Student: The target is a MarR family transcriptional regulator from Alphaproteobacteria.

Target sequence: MPSQAMTSLEMMRRVSADAVRGAAADLTARQFALLLSIFMKPGPHAIRDLARQLDLPKPAVTRALDVLERQGFVRRKRDRHDKRDVSVHRTVKGAVFLYDYGETVAHRAEETRSCPSWIPVSQPPGPTSHPMS

Starting binder: MEKLKKVLEKFKKKDASKMSKHPLGLAFLRELEDVDADEQELVFNAYEELQMKGLTTEEFKKSLIEEVEKIIKENQ

Tutor: However plausible, the structures and binding effects here are all predictions, not measurements.

Student: Which way does L to H at binder position 26 shift affinity?

Tutor: Neither way; predicted affinity is about unchanged. In helix 2, both side chains lie against the target's V96 and Y99. Histidine adds a hydrogen bond to target D100, perhaps offset by the cost of burying a polar ring. The starting design remains our reference, the best so far.

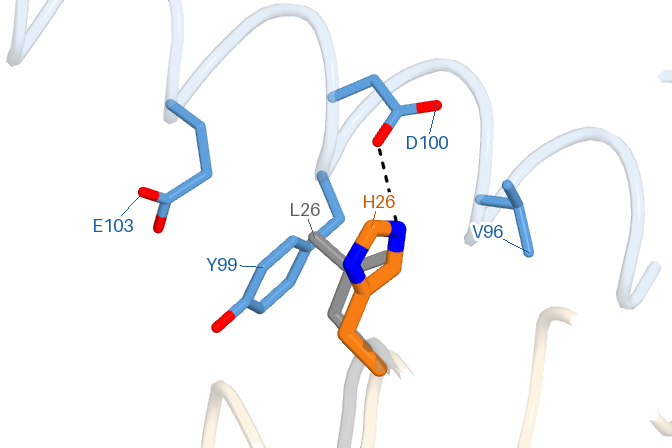
L to H at position 26, with the old side chain gray, the new orange, and target V96, Y99, D100 and E103 blue. Each close-up shows one of several predicted models, with close polar atoms joined by dashes; the text counts only contacts that most of the models share.

Student: With H to L at position 22, is the complex more or less stable?

Tutor: Less stable, by prediction. Leucine keeps this helix 2 position's contact with target Y99, so the contacts alone don't explain the drop.

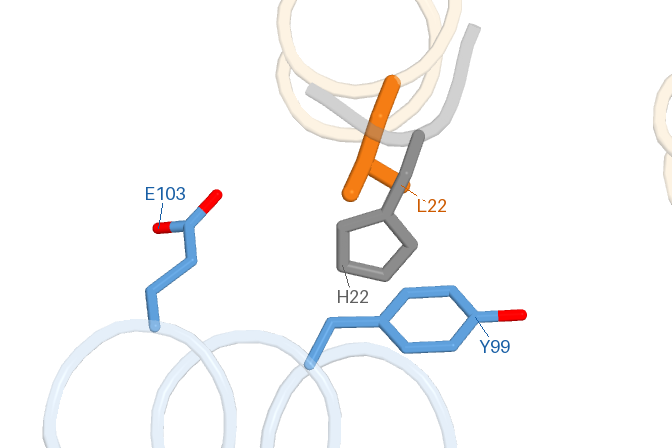
H to L at position 22, beside target Y99 and E103.

Student: What's F to Y at position 44 likely to do to binding?

Tutor: It's predicted to diminish it greatly. From helix 3, phenylalanine rests against target R90, T91, V92 and A95. Tyrosine loses T91, suggesting that its hydroxyl displaces the ring.

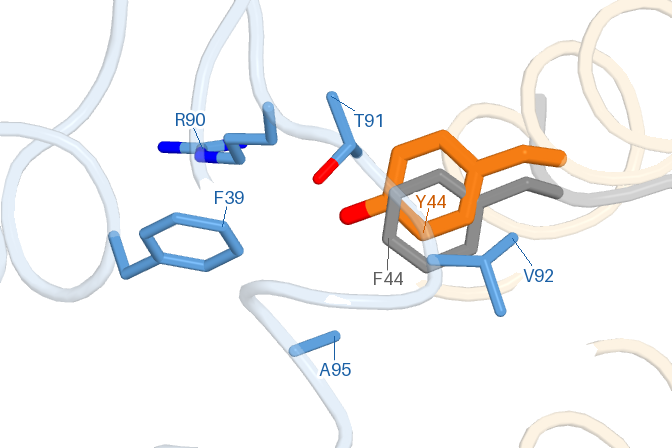
F to Y at position 44, with target F39, R90, T91, V92 and A95.

Student: Where does H to V at position 22 send affinity?

Tutor: Downward, in the prediction. Histidine reaches target Y99, whereas valine, probably too short, makes no lasting contact.

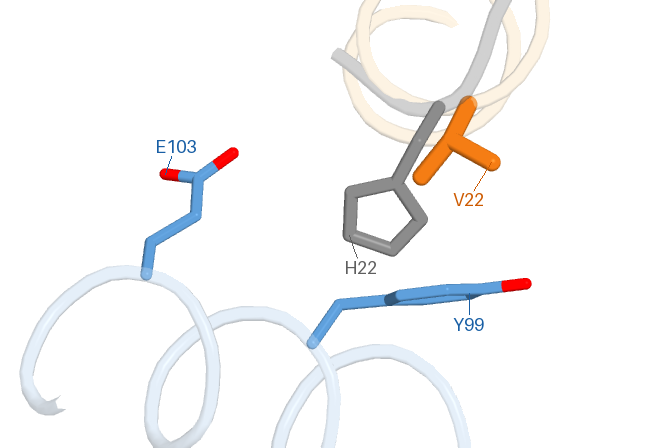
H to V at position 22, near target Y99 and E103.

Student: Does P to S at position 23 make the complex more or less stable?

Tutor: More stable, as modelled, so this variant becomes the reference. Proline has no consistent target contact; serine grazes target E103, and binder H22 now meets E103 too. Removing the rigid proline may let helix 2 settle closer.

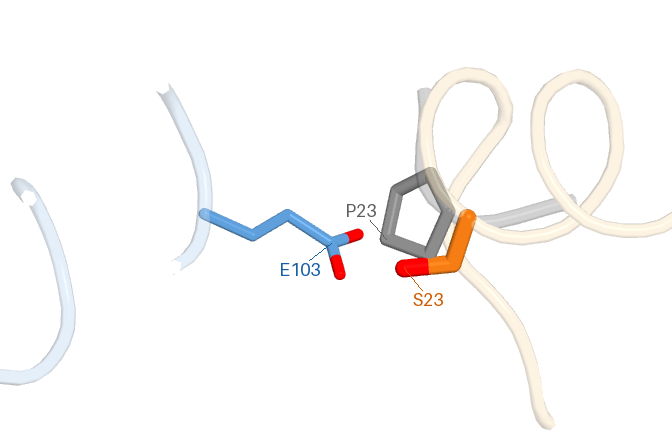
P to S at position 23, beside target E103.

Student: What should L to Y at position 29 do to binding?

Tutor: Sharply diminish it, the prediction says. This helix 2 leucine nestles against target V92 and Y99. With tyrosine, the binder cannot be placed reliably, so crowding is only a guess.

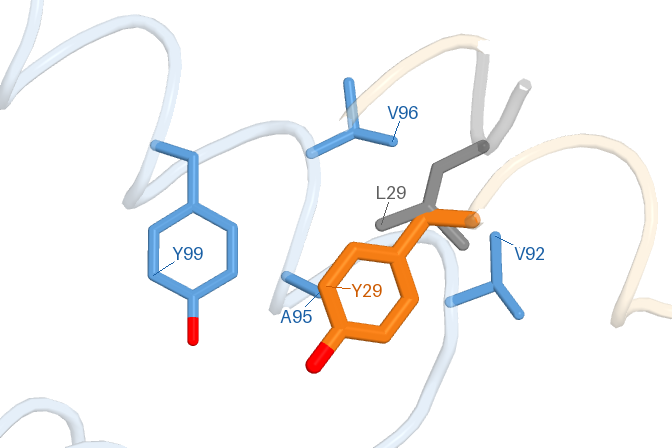
L to Y at position 29, with target V92, A95, V96 and Y99.

Student: With binder S23 in place, which way does F to Y at position 44 move affinity?

Tutor: Predicted affinity again drops steeply. The contact with target T91 disappears as before, and new packing between binder E48 and target R90 doesn't compensate.

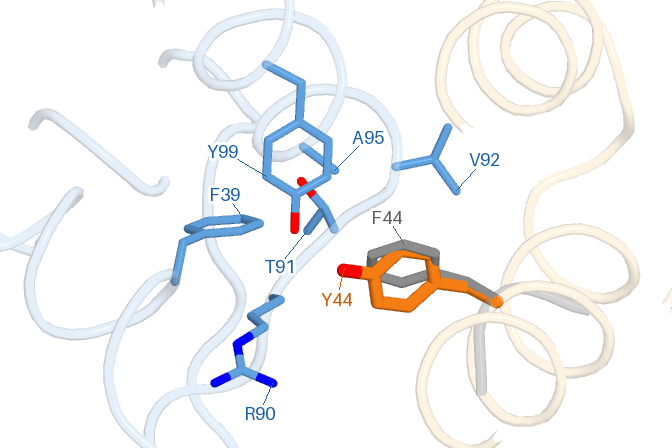
F to Y at position 44, among target F39, R90, T91, V92, A95 and Y99.

Student: Is the complex more or less stable with L to H at position 32?

Tutor: Far less stable, as computed. Leucine, in helix 2, touches target V92, while histidine holds no target contact, plausibly because a polar ring suits valine poorly. Binder Y47 gains contact with target Y99 without rescuing the variant.

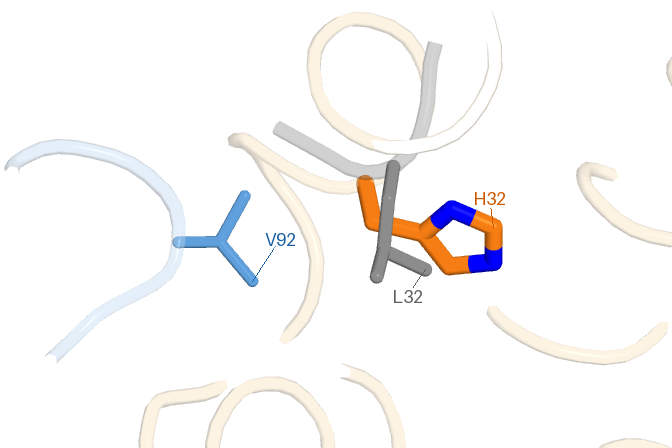
L to H at position 32, beside target V92.

Student: What's L to K at position 32 likely to do?

Tutor: Greatly weaken predicted binding. Leucine's contact with target V92 gives way to a complex with no dependable arrangement. A charge is probably unwelcome on that nonpolar spot.

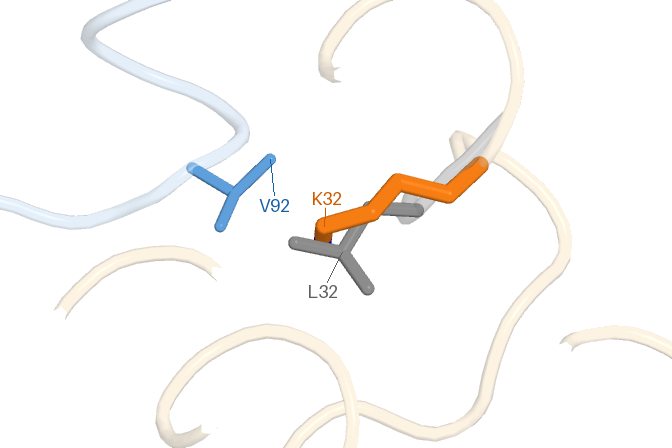
L to K at position 32, near target V92.

Student: In which direction does F to I at position 44 shift affinity?

Tutor: Neither; expected affinity is similar, and the reference stays. Isoleucine retains target R90, T91, V92 and A95, suggesting that a ring is optional. Elsewhere, binder A37 meets target R75, binder D38 takes over from E41 in the salt bridge to target K77, and binder Q40 hydrogen-bonds to the backbone of target V92. However, binder H22 and E33 lose target Y99 and V96 respectively, so gains and losses may cancel.

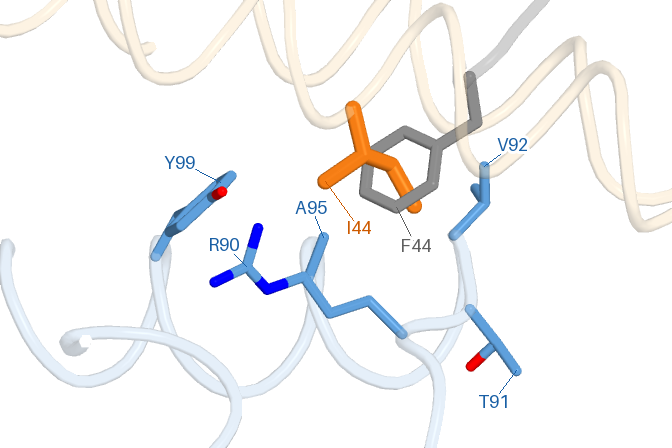
F to I at position 44, with target R90, T91, V92, A95 and Y99.

Student: Does L to A at position 29 leave the complex more or less stable?

Tutor: Much less stable, by prediction. Leucine presses against target V92 and Y99, but alanine only brushes V92 and V96, probably leaving a cavity.

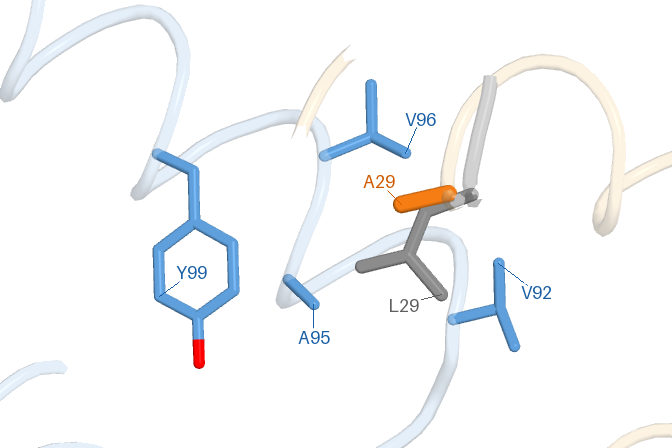
L to A at position 29, among target V92, A95, V96 and Y99.

Student: How is E to L at position 33 likely to affect binding?

Tutor: It's predicted to enhance it, and this variant is the new reference. Glutamate, in helix 2, contacts only target V96; leucine spans V92, K93 and V96. A hydrophobic side chain presumably better matches the valines and lysine's hydrocarbon stem.

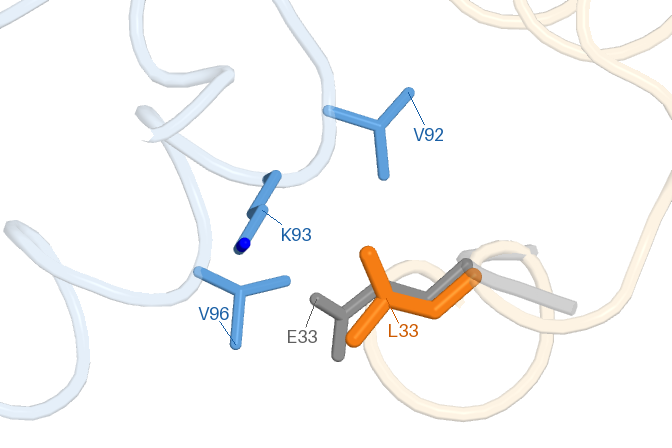
E to L at position 33, beside target V92, K93 and V96.

Student: Which way does affinity go with L to F at position 33?

Tutor: Far downward, as modelled. Phenylalanine touches the same target residues, V92, K93 and V96, so the contacts offer no explanation. Its ring may be too bulky.

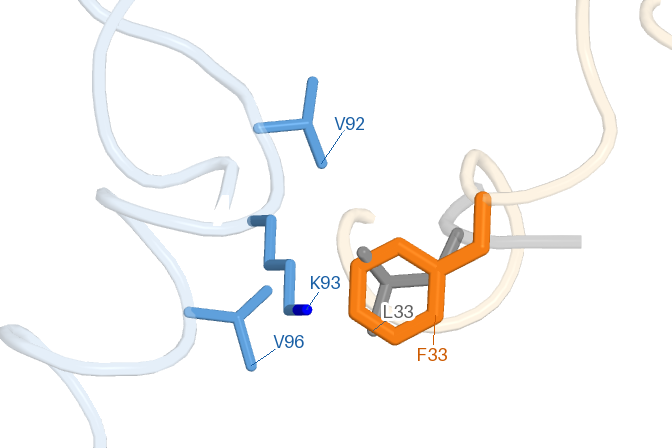
L to F at position 33, near target V92, K93 and V96.

Student: With H to R at position 22, does the complex gain or lose stability?

Tutor: It's expected to lose stability. Histidine lies against target Y99 and E103, while arginine abandons Y99 and merely skims E103, despite their opposite charges. Binder L26 also loses target E103.

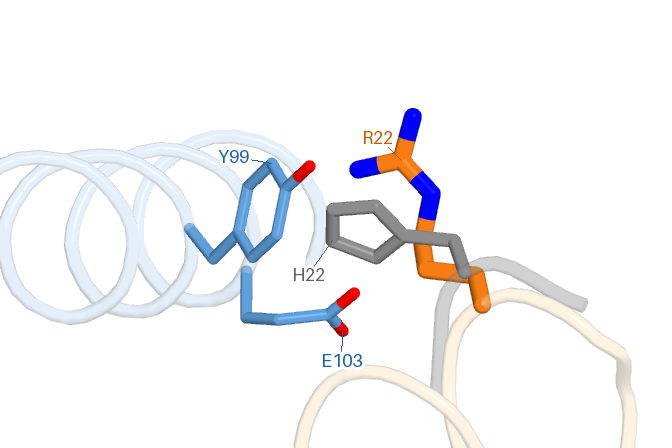
H to R at position 22, with target Y99 and E103.

Student: What's H to Y at position 22 likely to do to binding?

Tutor: Enhance it, by prediction, making this variant the reference. Tyrosine keeps the contacts with target Y99 and E103 and adds a hydrogen bond to Y99's backbone. An aromatic ring with a longer polar reach seems to suit this spot.

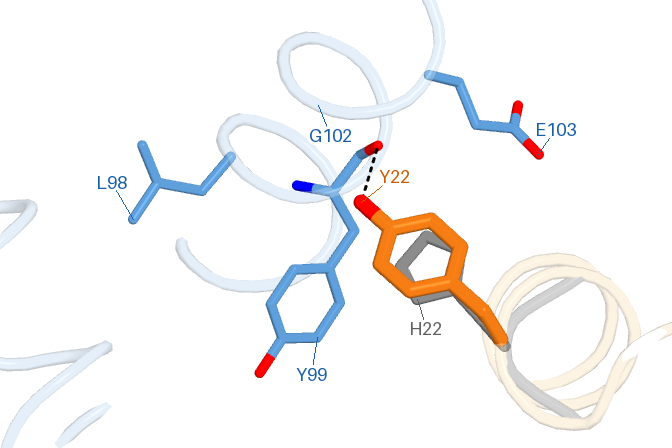
H to Y at position 22, among target L98, Y99, G102 and E103.

Student: Where does L to I at position 29 take affinity?

Tutor: Steeply downward, as computed. Isoleucine keeps target Y99 but trades V92 for A95 and V96, while binder L26 loses target V96. The two side chains are the same size, so branching nearer the backbone probably disturbs the fit.

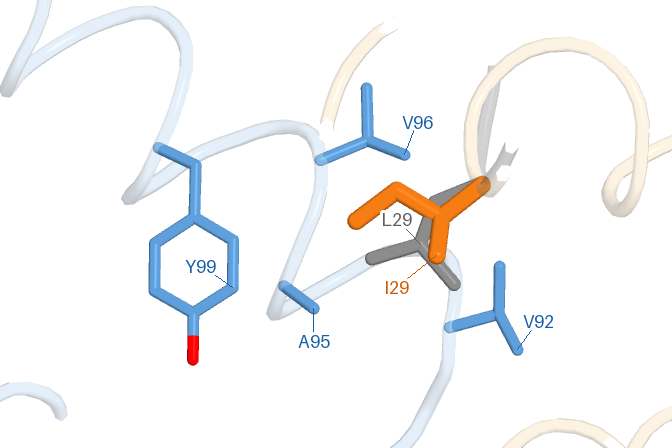
L to I at position 29, with target V92, A95, V96 and Y99.

Student: Which design is best overall?

Tutor: The one carrying P to S at position 23, E to L at position 33 and H to Y at position 22. Its predicted binding is far better than the starting design's, and its interface is confidently modelled.

Final binder: MEKLKKVLEKFKKKDASKMSKYSLGLAFLRELLDVDADEQELVFNAYEELQMKGLTTEEFKKSLIEEVEKIIKENQ

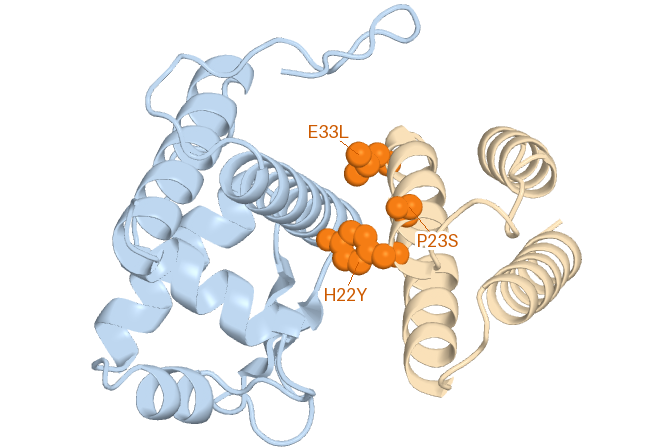
The final complex, with the target pale blue, the binder pale orange and the changed side chains as orange spheres.

Student: What does this target want from a binder?

Tutor: The predictions favor closely fitted hydrophobic side chains over target V92, A95, V96 and Y99. That means leucine at binder positions 29, 32 and 33, and phenylalanine or isoleucine at 44, while 26 accepts leucine or histidine. Near target E103, they favor tyrosine at binder position 22 and serine at 23, which hydrogen-bonds to E103 in the final model.

Salt bridges surround this core, though no edit tests them directly: binder R30 with target D100 and E103, binder E41 with target R75 and K77, and binder E48 with target R90.

On the binder, the predictions argue against leucine, valine or arginine at 22, tyrosine, alanine or isoleucine at 29, histidine or lysine at 32, phenylalanine at 33, and tyrosine at 44. Being hydrophobic appears to be insufficient unless the shape also fits.